Designing an antibody Fv against a bacterial regulatory protein

Let's start with the two sequences. The target is a regulatory protein from bacteria, or possibly one domain of it: MTIYYVYTTLYCMSPKKKLERTIYNRIRVLRTERDMSRAQLAELVDVNPQTIGALERGDHSPSLDLALRICDVFNLPIEAIFSRIPFTPLTAASLTQGA

The binder is an antibody Fv, a heavy chain variable domain (VH) paired with a light chain variable domain (VL): VH: DVQLQESGPGLVKPSQSLSLTCTVTGYSISSIVLWNWIRQFPGNELEWMGYIINGRIIKYNPSLKSRISITRDTSKNQFFLQLNPVTTEDTATYYCARGLGRTFLFDYWGQGTLVTVSA VL: DIKMTQSPSLMSASPGEKVTMTCSASSSVSFFYWYQQKPRSSPKPWIYLASNLASGVPARFSGSGSGTSYSLTISSMEAEDAATYYCQQLKGRLFTFGAGTKLEIK

Computed backbone of the complex, before any changes:
């Protein structure tokens, strides 16, 4: 019993490779709905356009500061643009409020 | 239908602070737009001074960054310029202008207000 | 720190003449614009993103260019086109204006 508990505890404490680092976002949807190029959004948030592309594809997660700057551009709360749960296509209809 | 109007003192002494207000009527200033200050010197040269977006994203011309402050009051559809300290070289007509987030075009400008800096 | 050089600083044209003025940048810019200003008036948006006419701008105006070299063309000069035209660039969140080209009617 004790050996099993220690072994189980060590196994459970073993970090899974890459804990949940996937952050879903609606940057592409929000940007394209406003007819903005990646270069135009990148200009507003002070990054290069390749950074916007990487965020949209999910290749990289933004820093908190960059995420907040993106939210400020769209004037939306952070949970409206970034989530640990995939966005549904229409459930976020309120996220397309005019601009 | 958007209108911008500058207001503030027309005469400021050197080493003091210049404070201007831009009042926006027509549309709310909460959409994705850049709220800019631009000045025109007596020789007609134009200089972009800086912008504010949504009260939070601010960019200043590096030539001014130690002296300039731009702030916004969304409840009154106003944004503000402070330039401190000023010299006679800051004598200019000051414009506020709306920049579009999609194109960065300055599509609406105020009438401009002349500010003279002299002792 | 991109410098914008407009040429010529002053020009005249007769009604019906083709007018071309130029603006060059010290290095490549990301976005490019033209503004028109008449005496005692604020600047007006004229051409955006190098070649698109702003609302209300007559079709006789056109803009072209890329990189460091841009031009504004009036296919046929009219008296109301007499004004000062400013070019303006945007790169790295910095907006820089040229010194202007004053266009007069002969």
């Amino acid at each position: 019993m004790t050996i099993y508990y220690v072994y189980t505890t060590l196994y459970c404490m073993s970090p899974k490779k890459k804990l949940e680092r996937t952050i879903y976002n609606r940057i592409r949807v929000l940007r394209t709905e406003r007819d903005m190029s990646r270069a135009q959004l990148a200009e507003l948030v002070d990054v290069n356009p390749q950074t916007i592309g990487a965020l949209e594809r999910g290749d990289h997660s933004p820093s908190l500061d960059l995420a907040l700057r993106i939210c400020d551009v769209f004037n939306l709360p952070i949970e409206a643009i970034f989530s640990r749960i995939p966005f549904t296509p229409l459930t976020a209809a309120s996220l397309t409020q005019g601009a | 239908d958007v209108q911008l109007q500058e207001s503030g003192p027309g005469l400021v002494k050197p080493s003091q602070s210049l404070s201007l207000t831009c009042t926006v009527t027509g549309y709310s200033i909460s959409s994705i737009v850049l709220w800019n200050w631009i000045r025109q010197f007596p020789g007609n040269e134009l200089e972009w001074m800086g912008y504010i977006i949504n009260g939070r994203i601010i960019k200043y011309n590096p030539s001014l960054k130690s002296r300039i402050s731009i702030t916004r009051d969304t409840s009154k559809n106003q944004f503000f310029l402070q330039l401190n300290p000023v010299t006679t070289e800051d004598t200019a007509t000051y414009y506020c202008a709306r920049g579009l987030g999609r194109t960065f075009l300055f599509d609406y400008w105020g009438q401009g207000t002349l500010v003279t800096v002299s002792a | 720190d991109i410098k914008m050089t407009q040429s010529p600083s002053l020009m005249s044209a007769s009604p019906g003449e083709k007018v071309t003025m130029t603006c060059s940048a010290s290095s490549s810019v990301s976005f490019f614009y033209w503004y028109q200003q008449k005496p005692r008036s604020s600047p007006k948006p004229w051409i955006y993103l190098a070649s698109n006419l702003a609302s209300g701008v007559p079709a006789r105006f056109s803009g072209s260019g890329s990189g460091t070299s841009y031009s504004l063309t009036i296919s046929s000069m009219e008296a109301e086109d007499a004004a000062t035209y400013y070019c303006q660039q945007l790169k790295g969140r910095l907006f820089t204006f040229g010194a202007g080209t004053k266009l007069e009617i002969k």

Residues are numbered sequentially along each chain shown. Everything here, structures and outcomes alike, is computed by models; nothing has been measured at the bench.

The site on the target combines helix residues (Arg34, Ala39, Gln40, Glu43, Leu44, Arg69, Asp72, Val73) with loop residues (Asp35, Met36, Ser37, Asp46, Asn75). So there is a greasy component, centred on Leu44, Val73 and Met36, and a good deal of negative charge from Asp35, Glu43, Asp46 and Asp72. In the starting model, VH Phe104 and VL Phe31 lie against the Gln40 and Glu43 region, VH Arg56 pairs with Asp72, and VL Arg93 pairs with Asp46. The starting design is our first current lead, and each step is compared with the lead of the moment.

Step one combines VH N54D + VH R102K + VL R93T. With these three mutations, this binder is predicted to grip the target far worse, so the current lead stays. In the lead, the side chains of VH Asn54 and VH Arg102 hydrogen-bond to the backbones of target Asp72 and Arg34, and VL Arg93 forms a salt bridge with Asp46. The model finds no reliable pose for the variant. One likely problem is charge: Asp54 would sit near Asp72, and Thr93 cannot pair with Asp46. The three changes can't be separated here.

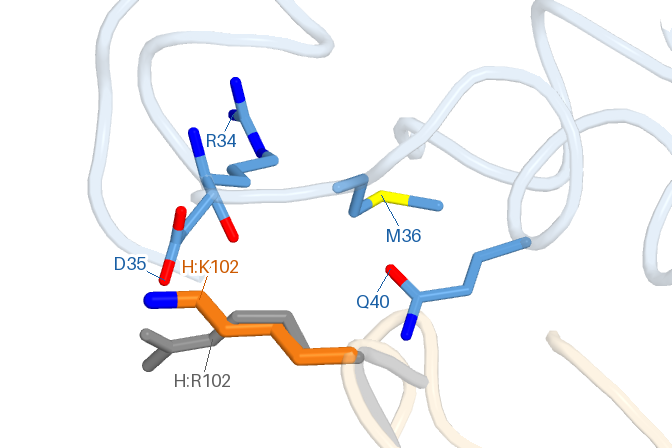
VH R102K, laid onto the earlier design's pose, near target Arg34, Asp35, Met36 and Gln40; the old side chain is gray, the new one orange and the target's residues blue. Each close-up shows one of several predicted models, with close polar atoms joined by dashes; some don't hold up in repeat predictions, and the text doesn't count them.

Step two is a single mutation in CDR-H2, VH I53L. Versus the current lead, it is predicted to bind better, and it becomes the new lead. Ile53 only grazes target Leu44, whereas Leu53 packs against Val73. The two side chains are equally greasy but branch differently, and the leucine shape probably suits this patch better.

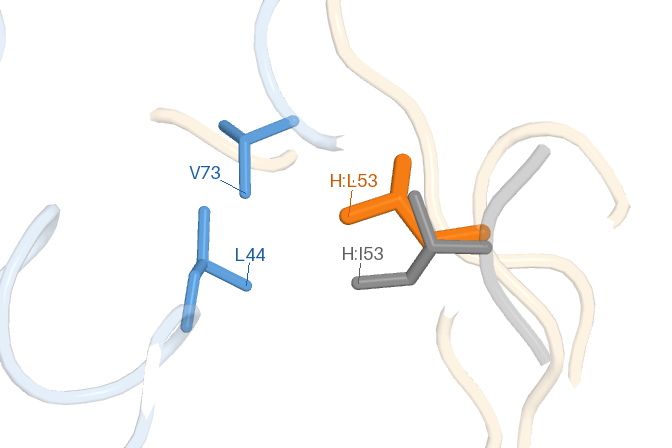
VH I53L near target Leu44 and Val73.

Step three goes to CDR-H3 with VH F104K. The predicted binding call against the target is a loss, and the current lead stays. Phe104 packs on Gln40, Glu43 and Leu44, but the lysine variant gives no dependable pose. Lysine could in principle be drawn to Glu43, yet it has no aromatic ring to cover Leu44, which may be what costs it.

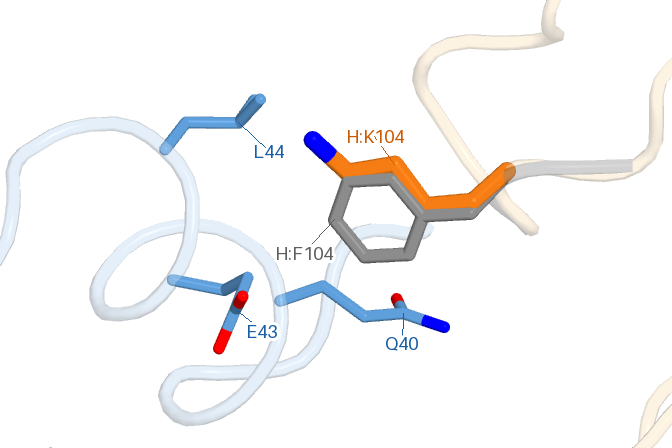
VH F104K, laid onto the earlier design's pose, near target Gln40, Glu43 and Leu44.

Step four combines VH G101Y + VL F31L + VL R93Q. With these, this binder is predicted to grip the target far worse, and the current lead stays. Before the change, VH Gly101 lightly touches Met36 and Leu44, VL Phe31 packs on Gln40, and VL Arg93 pairs with Asp46. Afterwards no trustworthy pose emerges. Gln93 has no charge to offer Asp46, and Tyr101 is a large intrusion where there was no side chain, but the blame can't be divided among the three.

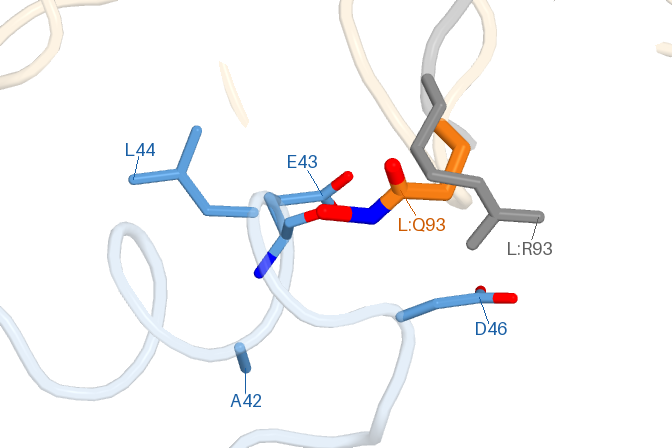
VL R93Q near target Ala42, Glu43, Leu44 and Asp46.

Step five pairs VH I32S + VL G92N. Versus the current lead, the pair is predicted to bind better, and both mutations are carried forward. Ile32, in CDR-H1, packs on Arg34, Met36, Val73 and Phe74. Ser32 gives up that packing, and its side chain hydrogen-bonds to the backbones of Val73 and Phe74. Nearby, VH Ser30 and VH Asn54 both gain hydrogen bonds to Asn75. VL residue 92 only brushes Glu43 before and after. A small polar residue may let the loop settle closer, though the pair was never split.

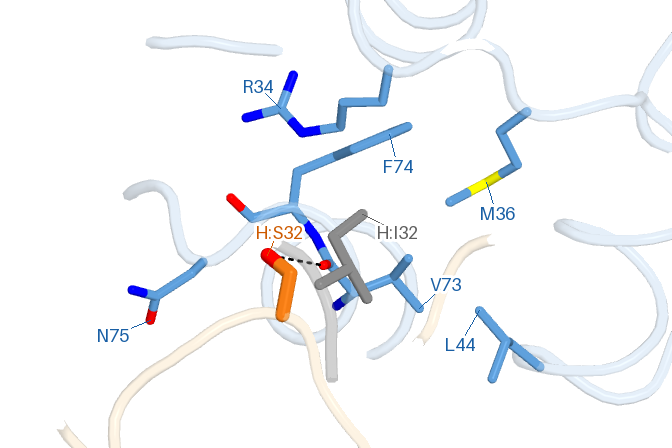
VH I32S near target Arg34, Met36, Leu44, Val73, Phe74 and Asn75.

Step six is VH S32L + VH R56G. The predicted binding call is a loss, and the current lead stays. Leu32 recovers packing on Arg34, Met36 and Val73, but the serine's hydrogen bonds disappear. Arg56 had packed on Leu68 and Asp72 and formed a salt bridge with Asp72; Gly56 holds nothing steadily. Losing the positive charge beside Asp72 is a plausible cost, but the two changes came together.

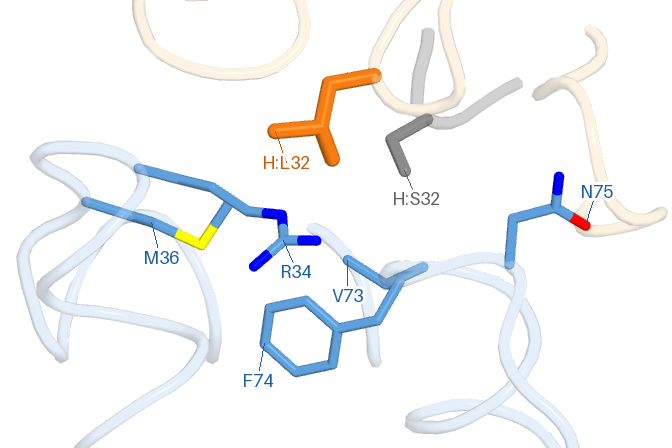
VH S32L near target Arg34, Met36, Val73, Phe74 and Asn75.

Step seven combines VH S30Y + VH F104I + VL F31Y. With these, this binder is predicted to grip the target far worse, and the current lead stays. The lead has a backbone hydrogen bond from Ser30 to Asn75, Phe104 on Gln40, Glu43 and Leu44, and VL Phe31 on Ala39 and Gln40. The variant has no pose worth reading. Ile104 lacks the aromatic ring and Tyr30 is much bulkier than serine, so either could contribute; nothing here isolates them.

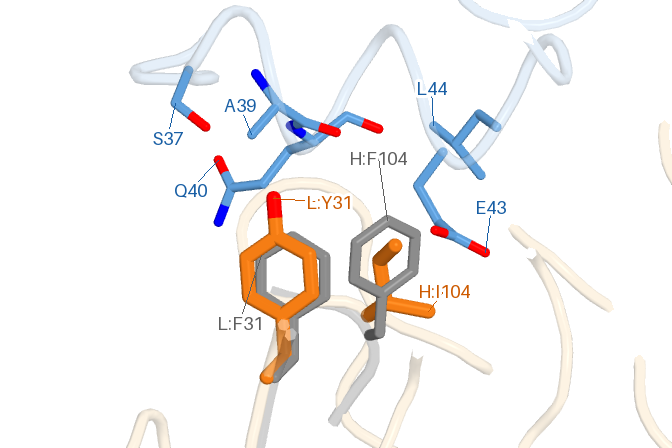
VL F31Y and VH F104I, laid onto the earlier design's pose, near target Ser37, Ala39, Gln40, Glu43 and Leu44.

Step eight is the single mutation VH T103S. Versus the current lead, it is predicted to bind worse, so the lead stays. Both residues do no more than brush Gln40. The visible losses are elsewhere: Ser32 drops its hydrogen bond to Phe74, and Asn54 loses its packing on Asp72 and its hydrogen bond to Asn75. Why so small a trim should reach that far, the contacts don't say.

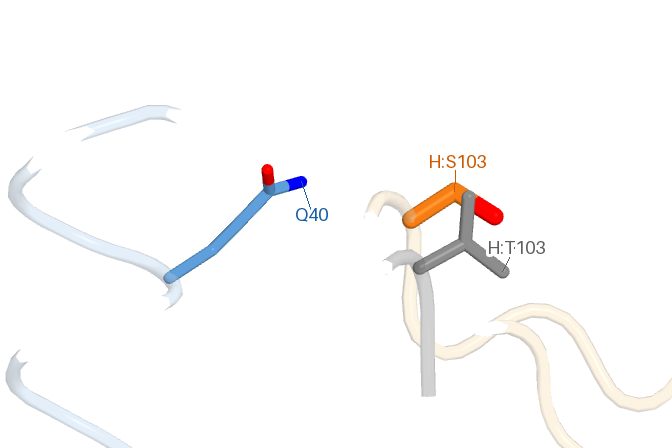
VH T103S near target Gln40.

Step nine returns to position 104 with VH F104L. The predicted binding call is a large loss, and the current lead stays. Leu104 still packs on Glu43 and Leu44 but no longer on Gln40. Contacts from Ser32, Asn54 and Arg56 thin out too. Leucine is smaller than phenylalanine and has no flat ring, so it may fill this patch less well.

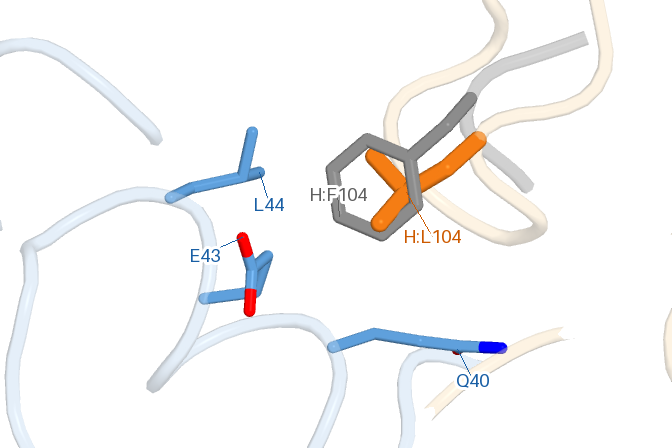
VH F104L near target Gln40, Glu43 and Leu44.

Step ten combines VH G99A + VH G101L + VL L94Q. With these, this binder is predicted to grip the target better, and all three are carried forward. Leu101 packs on Met36 and Leu44, which Gly101 merely touched. Ala99 makes no steady contact, and Gln94 only grazes Glu43. Leu53 now also reaches Leu44, while Ser30 and Ser32 lose their hydrogen bonds. The added greasy surface at 101 is the likeliest contributor, though it wasn't tested alone.

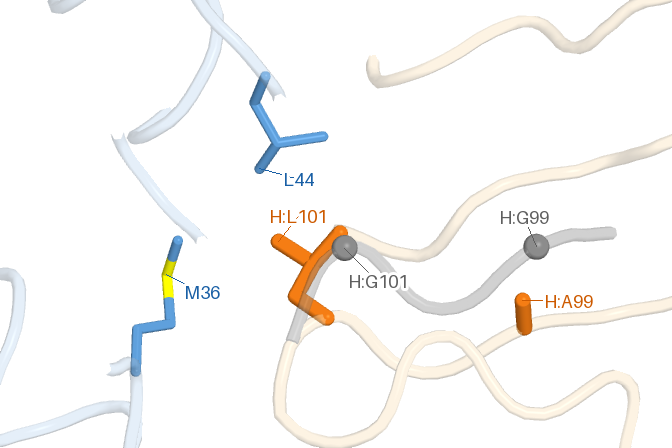
VH G101L and VH G99A near target Met36 and Leu44.

Step eleven is VH L53I + VL F31L + VL R93F. Versus the current lead, the trio is predicted to bind far worse, and the lead stays. It gives up Leu53 on Leu44 and Val73, Phe31 on Ala39, Gln40 and Glu43, and the salt bridge from Arg93 to Asp46. No reliable pose replaces them. Phe93 cannot answer Asp46's charge, which may be part of the trouble.

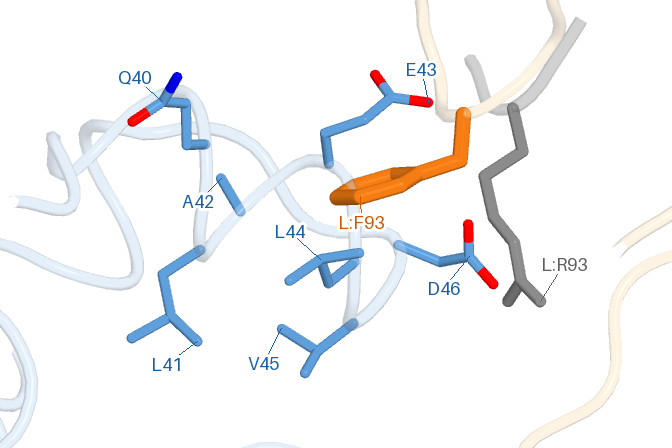
VL R93F, laid onto the earlier design's pose, near target Gln40, Leu41, Ala42, Glu43, Leu44, Val45 and Asp46.

Step twelve stays on the light chain with VL F31N + VL R93N. The predicted binding call is a loss, and the current lead stays. Asn31 makes no steady contact where Phe31 had packed. Asn93 keeps the backbone hydrogen bond to Glu43 and gains one to Asp46, but the salt bridge is gone. A neutral side chain probably compensates only partly for arginine, and the lost ring may matter as well.

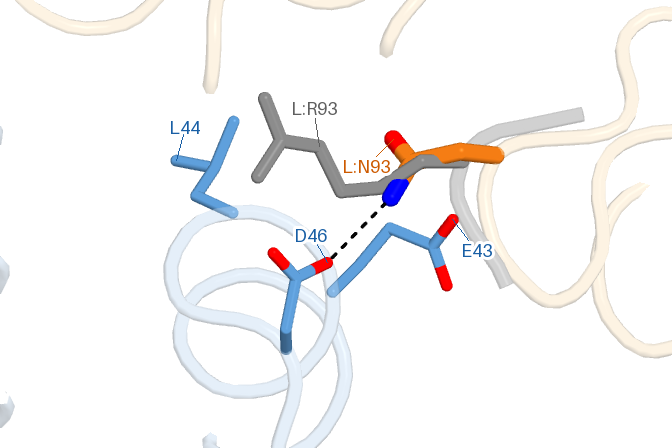
VL R93N near target Glu43, Leu44 and Asp46.

Step thirteen is VH R56G + VH L101G + VL F31Y. With these, this binder is predicted to grip the target far worse, and the current lead stays. Gly56 loses the salt bridge to Asp72, Gly101 slips back to grazing Met36 and Leu44, and Tyr31 keeps only Gln40. Some CDR-H1 contacts return, evidently not enough to compensate. Removing two useful side chains at once is a reasonable explanation, without saying which counts more.

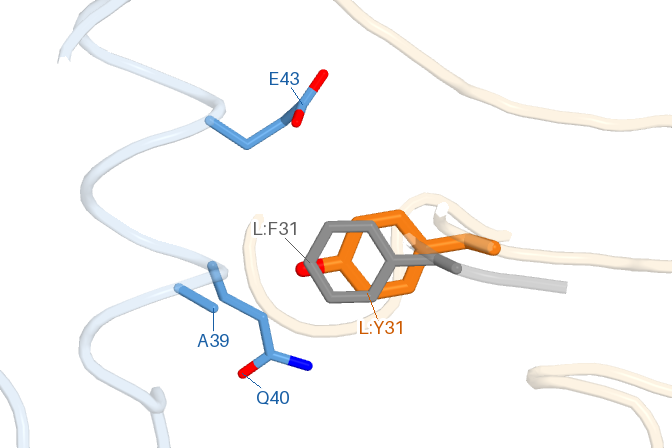
VL F31Y near target Ala39, Gln40 and Glu43.

Step fourteen is VH R102K by itself. Versus the current lead, it is predicted to bind equally well, so the lead stays as it is. Both residues pack on Asp35 and make a backbone hydrogen bond to Gln40. Lysine keeps the positive charge near Asp35, which fits the even result.

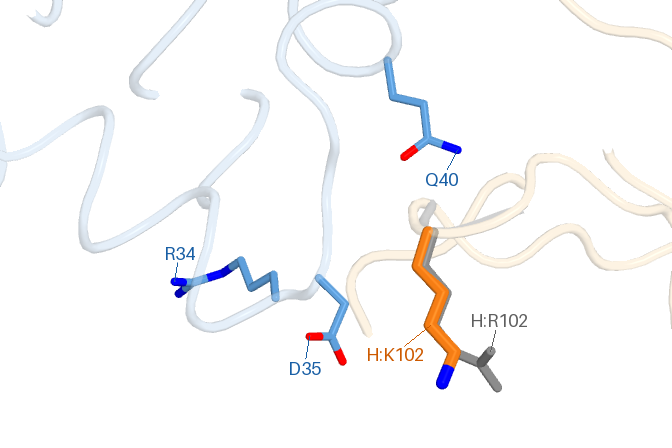
VH R102K near target Arg34, Asp35 and Gln40.

Step fifteen is VH I29V + VH R102K + VH F104L. The predicted binding call is no change, and the current lead stays. Position 29 makes no steady contact either way, and Lys102 repeats the arginine's contacts. Leu104 keeps Gln40 but loses Glu43 and Leu44, while VH Leu34 picks up Leu44 as Leu53 lets it go. So leucine at 104 looks tolerable in this combination, unlike on its own in the earlier lead; the contacts don't settle why.

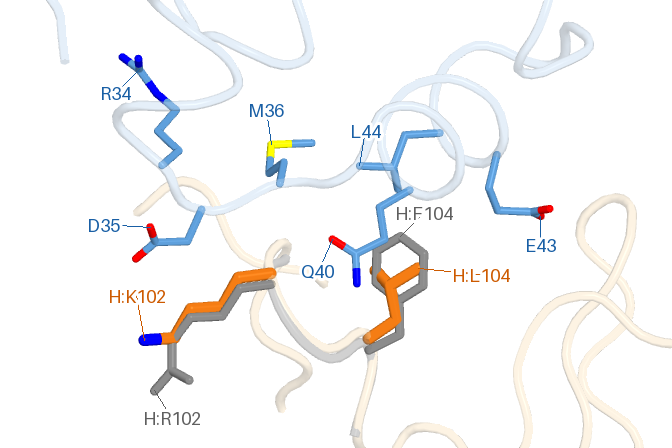
VH R102K and VH F104L near target Arg34, Asp35, Met36, Gln40, Glu43 and Leu44.

Step sixteen is VH L101I. With it, this binder is predicted to grip the target worse, and the current lead stays. Both side chains pack on Met36 and Leu44, so the listed contacts don't explain the drop. The different branching of isoleucine may fit less well.

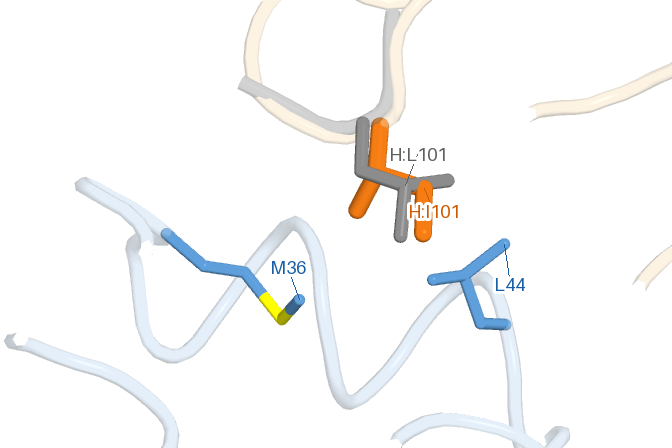
VH L101I near target Met36 and Leu44.

Step seventeen is VH R56K. Versus the current lead, it is predicted to bind better, and it becomes the new lead. Lys56 still packs on Asp72 and hydrogen-bonds to Asn75, though the model no longer shows the salt bridge. The positive charge remains, but the contacts alone don't account for the gain.

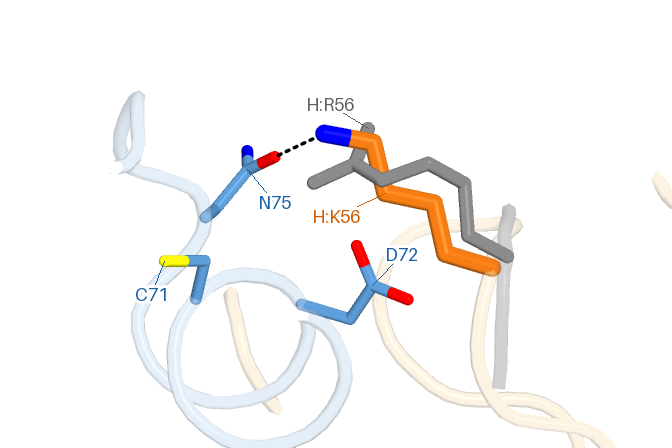
VH R56K near target Cys71, Asp72 and Asn75.

That is the last step, and this lead is the overall best, predicted to bind far better than the start. It carries VH I32S + I53L + R56K + G99A + G101L and VL G92N + L94Q: VH: DVQLQESGPGLVKPSQSLSLTCTVTGYSISSSVLWNWIRQFPGNELEWMGYILNGKIIKYNPSLKSRISITRDTSKNQFFLQLNPVTTEDTATYYCARALLRTFLFDYWGQGTLVTVSA VL: DIKMTQSPSLMSASPGEKVTMTCSASSSVSFFYWYQQKPRSSPKPWIYLASNLASGVPARFSGSGSGTSYSLTISSMEAEDAATYYCQQLKNRQFTFGAGTKLEIK

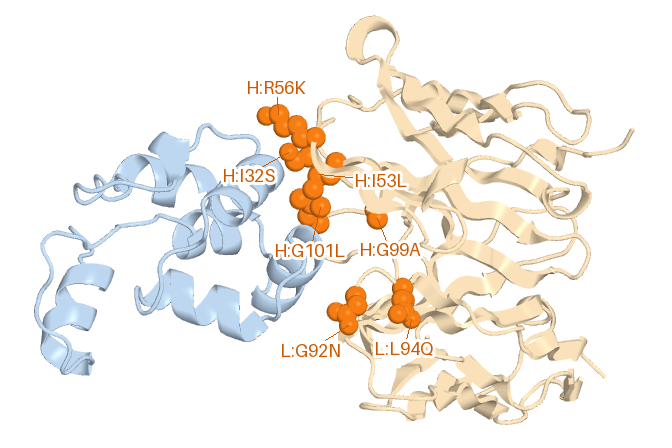
The whole final complex, with the target pale blue, the binder pale orange, and the side chains that differ from the start shown as orange spheres.

So what does this target want from a binder? For the greasy patch, the predictions favor leucine at VH 53 and 101, facing Leu44, Val73 and Met36. Isoleucine does worse alone at 101, and at 53 it gives way to leucine. At VH 104 they favor phenylalanine: lysine and leucine each lose alone, although leucine holds even in one later combination. VL Phe31 also looks worth keeping, since leucine, tyrosine and asparagine all appear only in losing groups, never alone.

For the acidic residues, the predictions favor positive charge. Lysine beats arginine at VH 56, facing Asp72, while glycine there appears only in losing groups. Either arginine or lysine serves at VH 102, near Asp35. VL Arg93 faces Asp46, and every replacement loses, always in company. VH Asn54 is best left alone: aspartate, tried once in a group, would add negative charge beside Asp72.

Two cautions remain. Serine at VH 32 arrived in a winning pair, but its hydrogen bonds are gone from the final model, so its value is unclear. And VH Thr103 seems worth keeping, even though its contacts don't show why.